Ranking nanobody variants against a phage tail assembly protein

Target, a phage tail assembly protein from Pseudomonas: MPQDINKIPEWLTITADSATIKLSKIVKVNQIETDQLTMRSPTVREVRAATKAAPDDEEQSEMILFASLTDAGQNDLGELSVRDYKRLQAAYFRLVREDRV

Starting nanobody and first parent, numbered sequentially along the chain: DVQLVESGGGLVQAGGSLRLSCAASGFTDKIDIDYWGRQAPGKGREWVSGILGIRSFTAYASSVKGRFTISRDNAKNTLYLQMNNLKPEDTALYYCARRVIGSTVKTYWGQGTQVTVSS

Backbone model:
């Protein structure tokens, strides 16, 4: 189902500096089983660094950025279900979207 | 010289459809997020839909979910909003916005196209 642009889903908690994402199932991240990830709000430097690391591959650039923001390995994020990876995308969107319309 | 120009607005009967276009020109930086927003008469602005740089993630306001579809055609440098089953409460000025990543991160705004839905 598409995400609601204005309402925060129950599996997502947003603060000023981070988002906590409840995953749909337990996964292994950094050798530890978990059912949640925390994503930091990105800085401009971090976004630019991820872009430069994979300038011709938007999917890889996003993976690099998300791995950095969640303090997770890229391989670990690559093993997430599509459903749970979309939760990370929703978190990113809400952390960076334009607040003023 | 970057530019976003909306088109496709107009007058339409309730239950009808419109397709809005947002033509982008002059952008060389990586697209982070594209959006559609709207402002109804006498009301504040609201985001209607957004699409993350990779087209697999989209988000919609609850009032338009199931009726509106955001998409982007990179070959044509154009963002679209397909609006189906239009209602009088969808009457608004619709505008697109684009957040890009270059030497800085910046959001650009279009001027808008009017959509009026009659009962």
């Amino acid at each position: 189902m598409p995400q609601d642009i204005n309402k925060i889903p129950e599996w997502l908690t947003i603060t000023a500096d981070s988002a906590t994402i409840k995953l749909s199932k337990i996964v292994k991240v950094n050798q530890i089983e978990t059912d949640q990830l925390t994503m930091r709000s990105p800085t401009v430097r971090e976004v630019r660094a991820a872009t430069k690391a994979a300038p011709d591959d938007e999917e890889q650039s996003e993976m690099i950025l998300f791995a950095s923001l969640t303090d997770a390995g890229q391989n670990d994020l690559g093993e997430l279900s599509v459903r749970d990876y979309k939760r990370l995308q929703a978190a990113y969107f809400r952390l960076v979207r334009e607040d003023r319309v | 010289d970057v530019q976003l120009v909306e088109s496709g607005g107009g007058l339409v009967q309730a239950g009808g459809s419109l397709r809005l276009s947002c033509a982008a020109s002059g952008f060389t930086d990586k697209i982070d997020i594209d959006y559609w927003g709207r402002q109804a008469p006498g009301k504040g602005r609201e985001w209607v839909s957004g699409i993350l740089g990779i087209r697999s993630f989209t988000a919609y306001a609850s009032s338009v979910k199931g009726r509106f579809t955001i998409s982007r055609d990179n070959a044509k440098n154009t963002l679209y909003l397909q609006m189906n089953n239009l209602k009088p409460e969808d009457t608004a000025l619709y505008y697109c916005a684009r957040r890009v990543i270059g030497s800085t991160v910046k959001t650009y705004w279009g001027q808008g196209t009017q959509v009026t839905v009659s009962s």

All structures and binding changes described here are computed predictions, not laboratory measurements.

1. Tyr35→Leu replaces a binder CDR1 tyrosine that rests against target Arg97 and hydrogen-bonds to the backbone of target Glu98. The variant's predicted grip neither tightens nor loosens, so the parent stays. Leucine gives up both contacts and meets target Phe93 instead, a hydrophobic contact that may offset the loss.

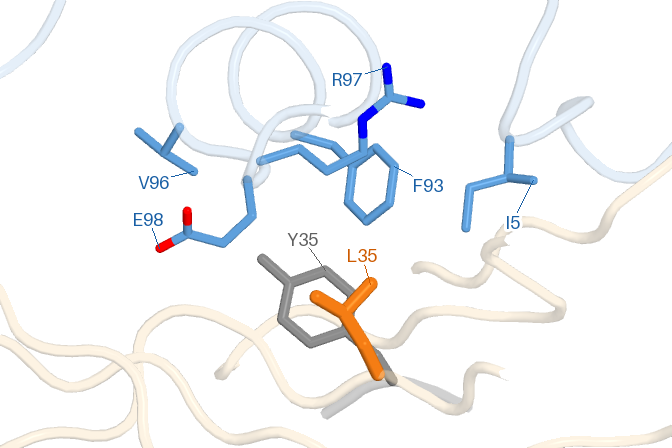
Tyr35→Leu, with the old side chain gray, the new one orange, and target Phe93, Arg97 and Glu98 among the blue residues. Only one of the repeated predictions is pictured each time, with dashes for its possible hydrogen bonds; some don't hold up in repeat predictions, and the text doesn't count them.

2. Gly53→Lys adds a long, positive side chain in CDR2, where glycine only grazes target Glu58. The variant is predicted to perform on par with the parent and is set aside. Lysine hydrogen-bonds to target Ser61, perhaps gaining too little to repay the cost of ordering a flexible chain.

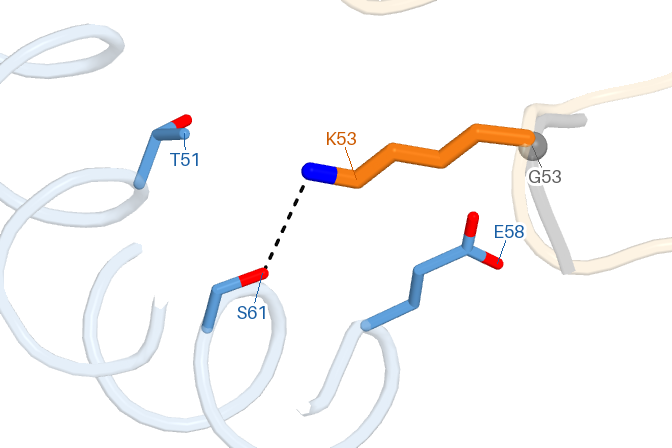
Gly53→Lys beside target Thr51, Glu58 and Ser61.

3. Ile54→Tyr changes a CDR2 residue lying against target Glu58 and Glu62. Binding is expected to be essentially untouched, and the parent stands. Tyrosine keeps only the Glu58 contact, and binder Trp47 loses its hydrogen bond to the target Glu98 backbone. Extra bulk alone seems to offer little here.

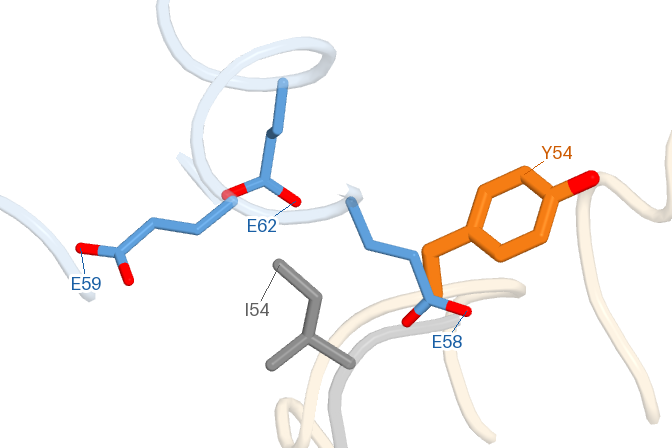
Ile54→Tyr with target Glu58, Glu59 and Glu62.

4. Val105→Ala/Thr107→Ile alters CDR3 residues that lightly brush target Val44 and Glu98, respectively. The computed verdict is detrimental, and the pair is dropped. The variant cannot be placed reliably on the target, so no new contacts explain the result. Isoleucine may suit the charged Glu98 less well than threonine does, but either substitution could be responsible.

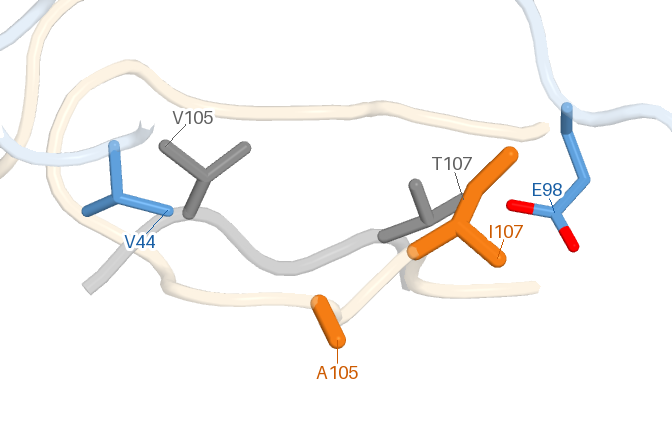
Val105→Ala/Thr107→Ile laid onto the parent's pose, with target Val44 and Glu98.

5. Gly53→Leu puts a hydrophobic side chain on the glycine at the edge of target Glu58. The complex is predicted to form about as readily as before, so glycine remains. Leucine leans on Glu58, binder Trp47 gains contact with target Phe93 and Arg97, and the binder Ser62 backbone hydrogen-bonds to target Asp4. Added contacts evidently need not improve a design.

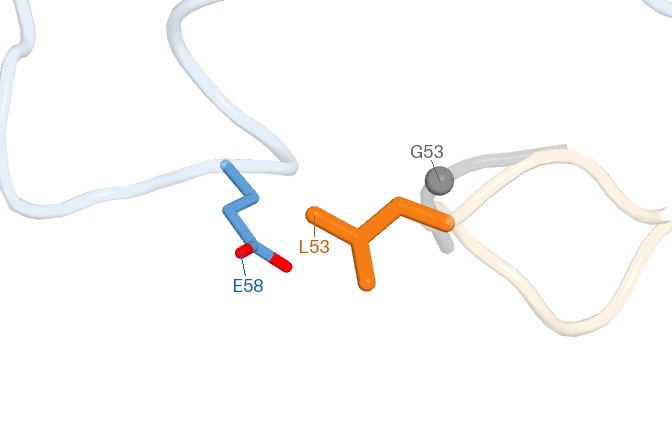
Gly53→Leu next to target Glu58.

6. Ile54→Phe/Ser103→Asp replaces the isoleucine touching target Glu58 and Glu62 and a CDR3 serine that just reaches target Arg48. The modelled grip is about the same, and neither substitution is kept. Phenylalanine extends its packing to target Glu59, while aspartate forms a salt bridge with Arg48. Surface charges already interact well with water, which may leave little to gain from pairing them.

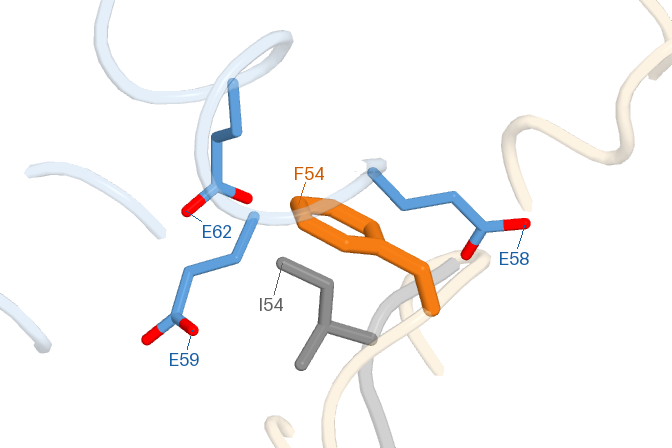
Ile54→Phe with target Glu58, Glu59 and Glu62.

7. Lys30→Glu reverses the charge of a CDR1 residue that lies against target Thr51 and hydrogen-bonds to target Ser61. The variant is predicted to perform worse than the parent, so lysine stays. No dependable bound arrangement emerges. Repulsion is a plausible cause, since this stretch of target helix carries the acidic Glu58, Glu59 and Glu62.

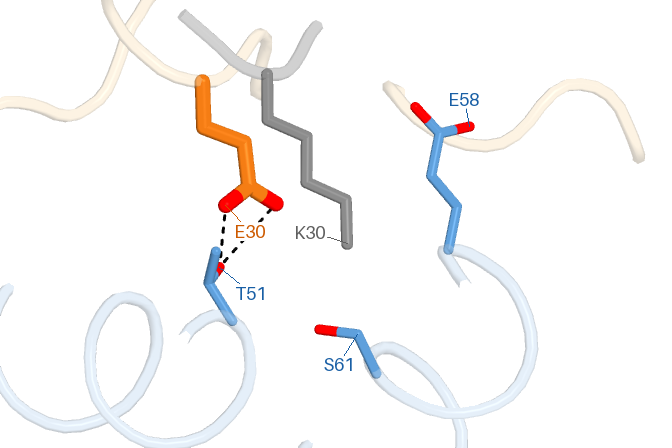
Lys30→Glu with target Thr51, Glu58 and Ser61.

8. Ile54→Leu/Ser103→Thr makes conservative changes to the residue resting on target Glu58 and Glu62 and the one skimming target Arg48. Predicted binding is left much as it was, and the parent is retained. Leucine shifts onto target Glu59 and Glu62, and threonine only grazes target Val44 and Arg48. Similar chemistry probably accounts for the similar result.

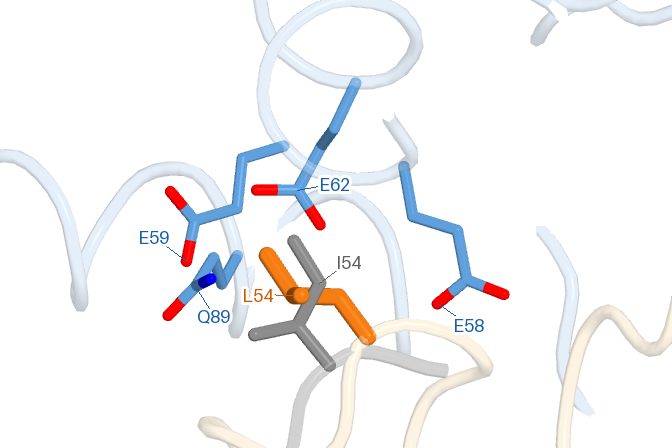
Ile54→Leu among target Glu58, Glu59, Glu62 and Gln89.

9. Ile31→Leu/Arg55→Leu changes a CDR1 and a CDR2 residue, neither in consistent contact with the target. The computed verdict is strongly beneficial, and this variant becomes the parent. Leu31 nestles against target Glu58, Ser61 and Glu62 and hydrogen-bonds to Glu58 through its backbone, while Leu55 meets target Tyr85. Binder Arg99 moves from target Val96 to Arg97 and Glu98, and binder Ile101 picks up Val96. Binder Asp32 loses its hydrogen bond to target Tyr92, and binder Ile54 leaves Glu62. The leucines may seat the loops better against the target helices, though their contributions cannot be separated.

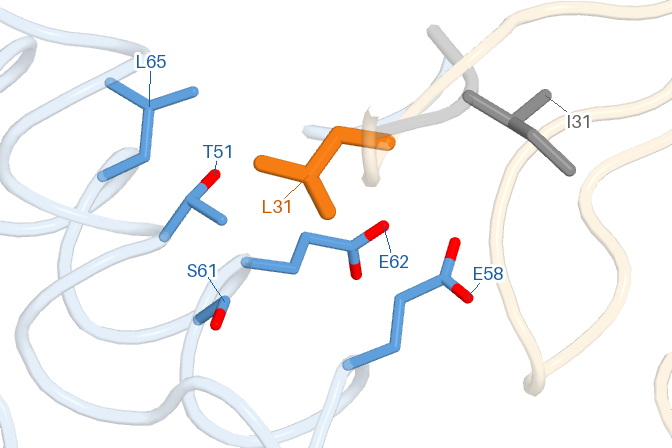
Ile31→Leu, with the earlier binder laid onto the new pose, near target Glu58, Ser61, Glu62 and Leu65.

10. Phe57→Val/Thr58→Ile replaces a CDR2 ring that contacts target Gln3, Gln89, Ala90 and Phe93, along with a neighbor that scarcely reaches Gln3. The complex is predicted to form far less readily, and the pair is rejected. The variant has no reliable placement on the target. Valine is probably too small to span the surface the ring covers, although the change at 58 may also contribute.

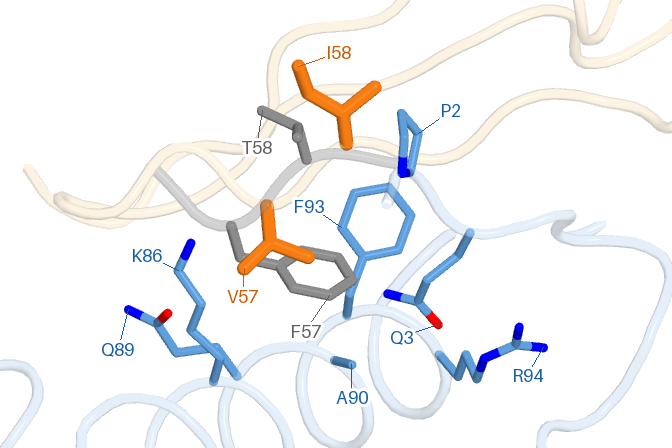
Phe57→Val/Thr58→Ile with target Gln3, Gln89, Ala90 and Phe93.

11. Tyr35→Leu/Gly102→Asn revisits the tyrosine, which now touches target Phe93 and Arg97 and bonds to the Glu98 backbone, and changes a CDR3 glycine whose backbone hydrogen-bonds to target Arg48. The predicted grip loosens, so the parent stays. Leucine finds no lasting contact, and asparagine loses the Arg48 bond, merely brushing that helix. Binder Arg99 and Thr107 stop packing against target Glu98, although binder Ser62 gains hydrogen bonds to target Asp4 and Asn6. Since Tyr35→Leu is neutral in trial 1, losing glycine's small size and flexibility is a reasonable suspect, but the parents differ and the cause remains open.

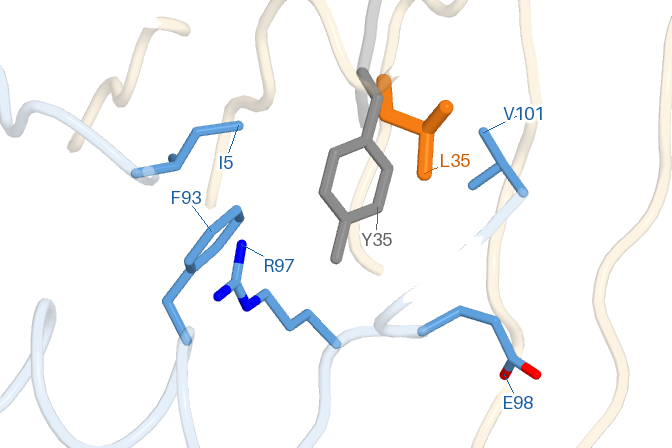
Tyr35→Leu with target Ile5, Phe93, Arg97, Glu98 and Val101.

12. Ile54→Ser puts a small polar residue where isoleucine now rests on target Glu59. The variant is predicted to outperform the parent and takes its place. Serine hydrogen-bonds to target Glu62, and binder Ser56 gains a bond to target Gln89, while binder Leu55 leaves target Tyr85. A hydroxyl that can bond to a carboxylate likely suits this acidic patch better than a hydrocarbon does.

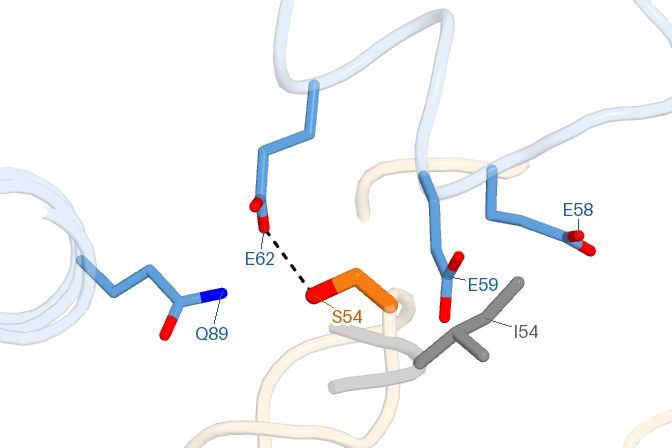
Ile54→Ser among target Glu58, Glu59, Glu62 and Gln89.

13. Ser54→Arg exchanges the serine bonded to target Glu62 for a long, positive residue. Binding is expected to be severely compromised, so serine stays. Arginine lies against target Glu58 and bonds to it through the binder backbone, but forms no salt bridge. Binder Leu31 loses target Ser61 and Glu62, and binder Tyr35 loses target Phe93. Accommodating arginine seems to unseat CDR1, despite the apparently favorable charge.

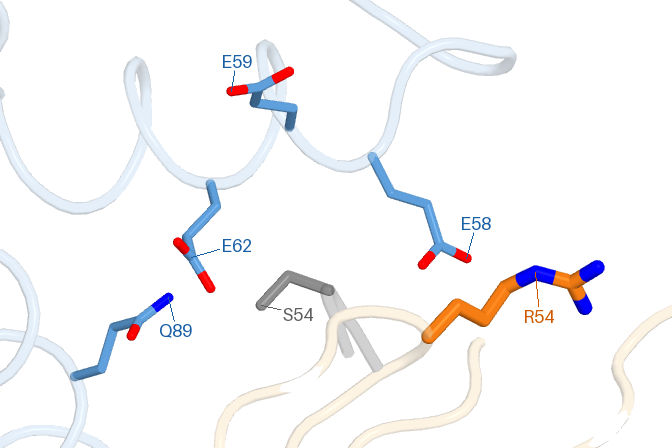
Ser54→Arg among target Glu58, Glu59, Glu62 and Gln89.

14. Phe57→Tyr/Thr58→Ser adds a hydroxyl to the ring lying on target Gln3, Gln89, Ala90 and Phe93, and trims the threonine grazing Gln3. The computed verdict is detrimental, and neither is carried forward. Tyrosine keeps the ring's contacts and adds hydrogen bonds to target Gln3 and Arg94, while serine just reaches target Pro2. However, binder Ala59 loses Phe93, and binder Lys65 loses its salt bridge with target Asp4. Either substitution may shift this segment enough to outweigh the new bonds.

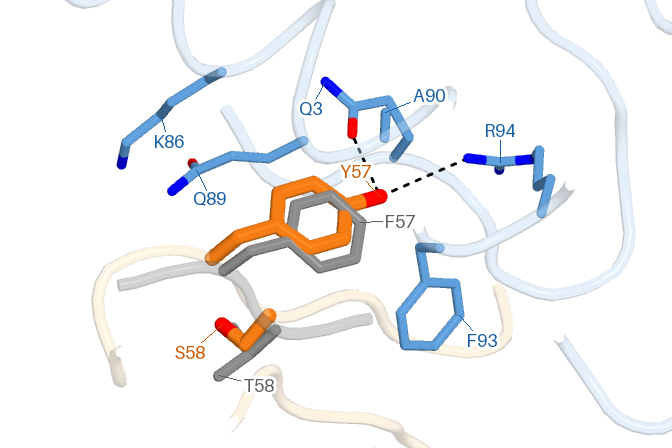
Phe57→Tyr/Thr58→Ser with target Gln3, Gln89, Ala90, Phe93 and Arg94.

15. Ile33→Lys places a charge in CDR1 where isoleucine sits against target Phe93 and Val96. The complex is predicted to form much less readily, and isoleucine is retained. Lysine still touches Phe93 and hydrogen-bonds to the Val96 backbone, but binder Leu31 loses target Ser61 and Glu62, and binder Tyr35 loses its bond to target Glu98. A charge on this hydrophobic patch is probably costly, even with some contacts gained elsewhere.

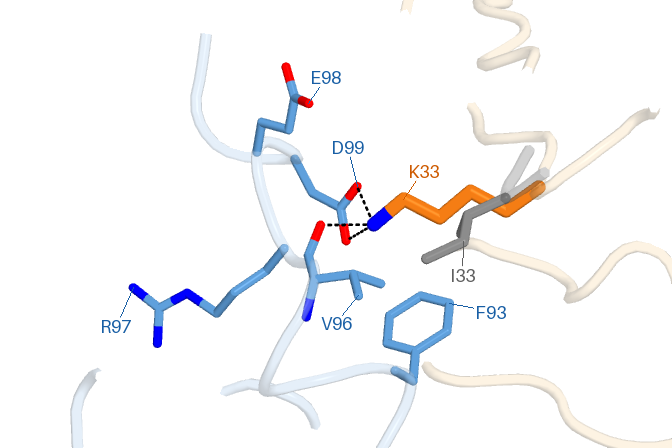
Ile33→Lys with target Phe93, Val96, Arg97 and Glu98.

16. Ser54→Tyr replaces the serine bonded to target Glu62 with a much larger hydroxyl-bearing residue. The modelled grip holds about steady, and the parent stays. Tyrosine hydrogen-bonds to target Glu59, packs against it and target Tyr85, and bonds through its backbone to target Glu62 and Gln89. Binder Ser56 loses its Gln89 bond, and binder Lys65 its salt bridge to target Asp4. Tyrosine may match serine because it now hydrogen-bonds to the acidic patch, which it does not do in trial 3.

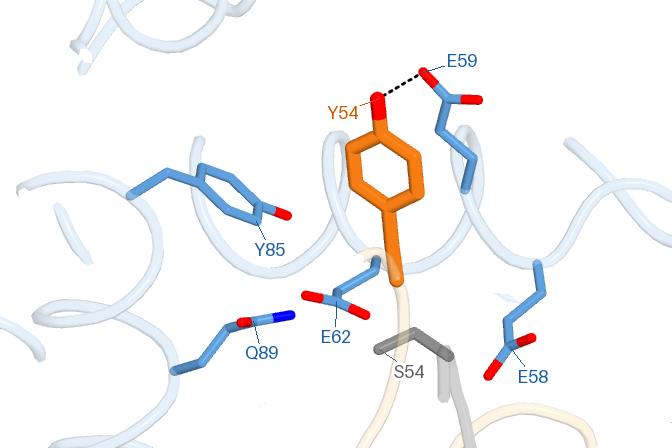
Ser54→Tyr with target Glu59, Glu62, Tyr85 and Gln89.

17. Thr104→Gly removes a CDR3 side chain that has no stable contact with the target. The variant is predicted to perform better than the parent and is kept. Glycine itself only skims target Val44. Elsewhere, the binder Leu31 backbone hydrogen-bonds to target Tyr92, binder Arg99 bonds to the target Arg97 backbone, and binder Lys65 shifts its packing from target Asp4 to Pro2. The benefit is probably indirect, with a more flexible loop letting the rest of the binder settle.

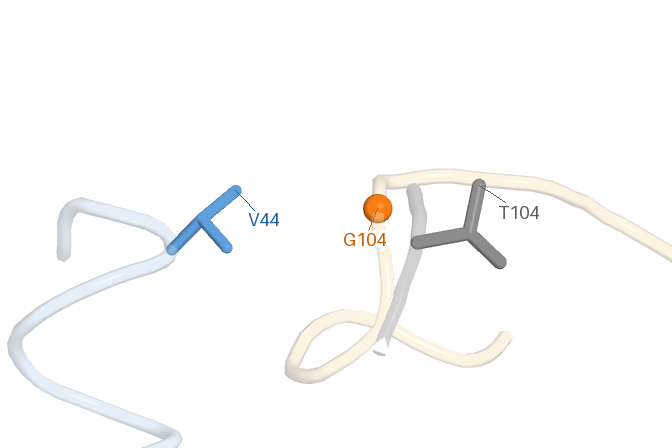
Thr104→Gly near target Val44.

The best design in the series carries Ile31→Leu/Ile54→Ser/Arg55→Leu/Thr104→Gly, has a confidently modelled interface, and ranks far above the start in predicted binding: DVQLVESGGGLVQAGGSLRLSCAASGFTDKLDIDYWGRQAPGKGREWVSGILGSLSFTAYASSVKGRFTISRDNAKNTLYLQMNNLKPEDTALYYCARRVIGSGVKTYWGQGTQVTVSS

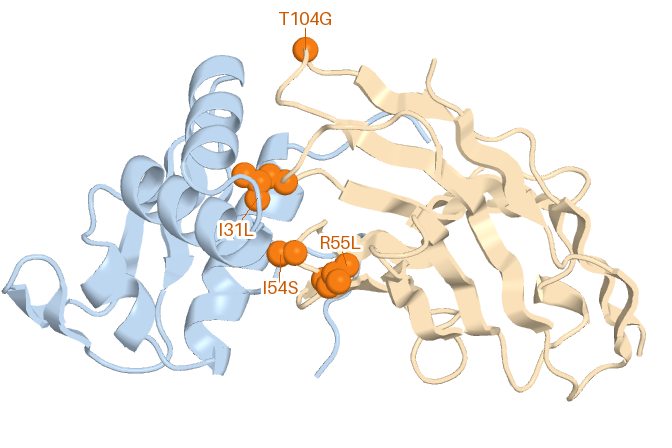
The final complex, with the target pale blue, the binder pale orange and the side chains that differ from the start as orange spheres.

The predictions favor a binder that covers target Phe93 and its surroundings with hydrophobic and aromatic side chains, here binder Ile33, Tyr35, Leu52, Phe57 and Ala59. Framework residues, untested in these trials, extend the interface: binder Trp47 and Trp109 lie against target Glu98 and Val101, and binder Tyr60 pairs backbones with target Gln3 and Ile5. In CDR3, Arg99 forms a salt bridge and Thr107 a hydrogen bond with target Glu98, while Ile101 touches target Val47 and Val96. Glycine is favored at binder position 104, and possibly at 102.

Along the target's acidic helix, the predictions favor lysine over glutamate at binder position 30, leucines at 31 and 55 taken together, and an uncharged side chain at 54 that hydrogen-bonds to a glutamate. Binder positions 53 and 103 tolerate the changes tried without evident benefit. The predictions argue against lysine at 33, arginine at 54, and the paired changes tried at 57/58, 35/102 and 105/107. Throughout, a new hydrogen bond or complementary charge needs weighing against the contacts it disturbs elsewhere.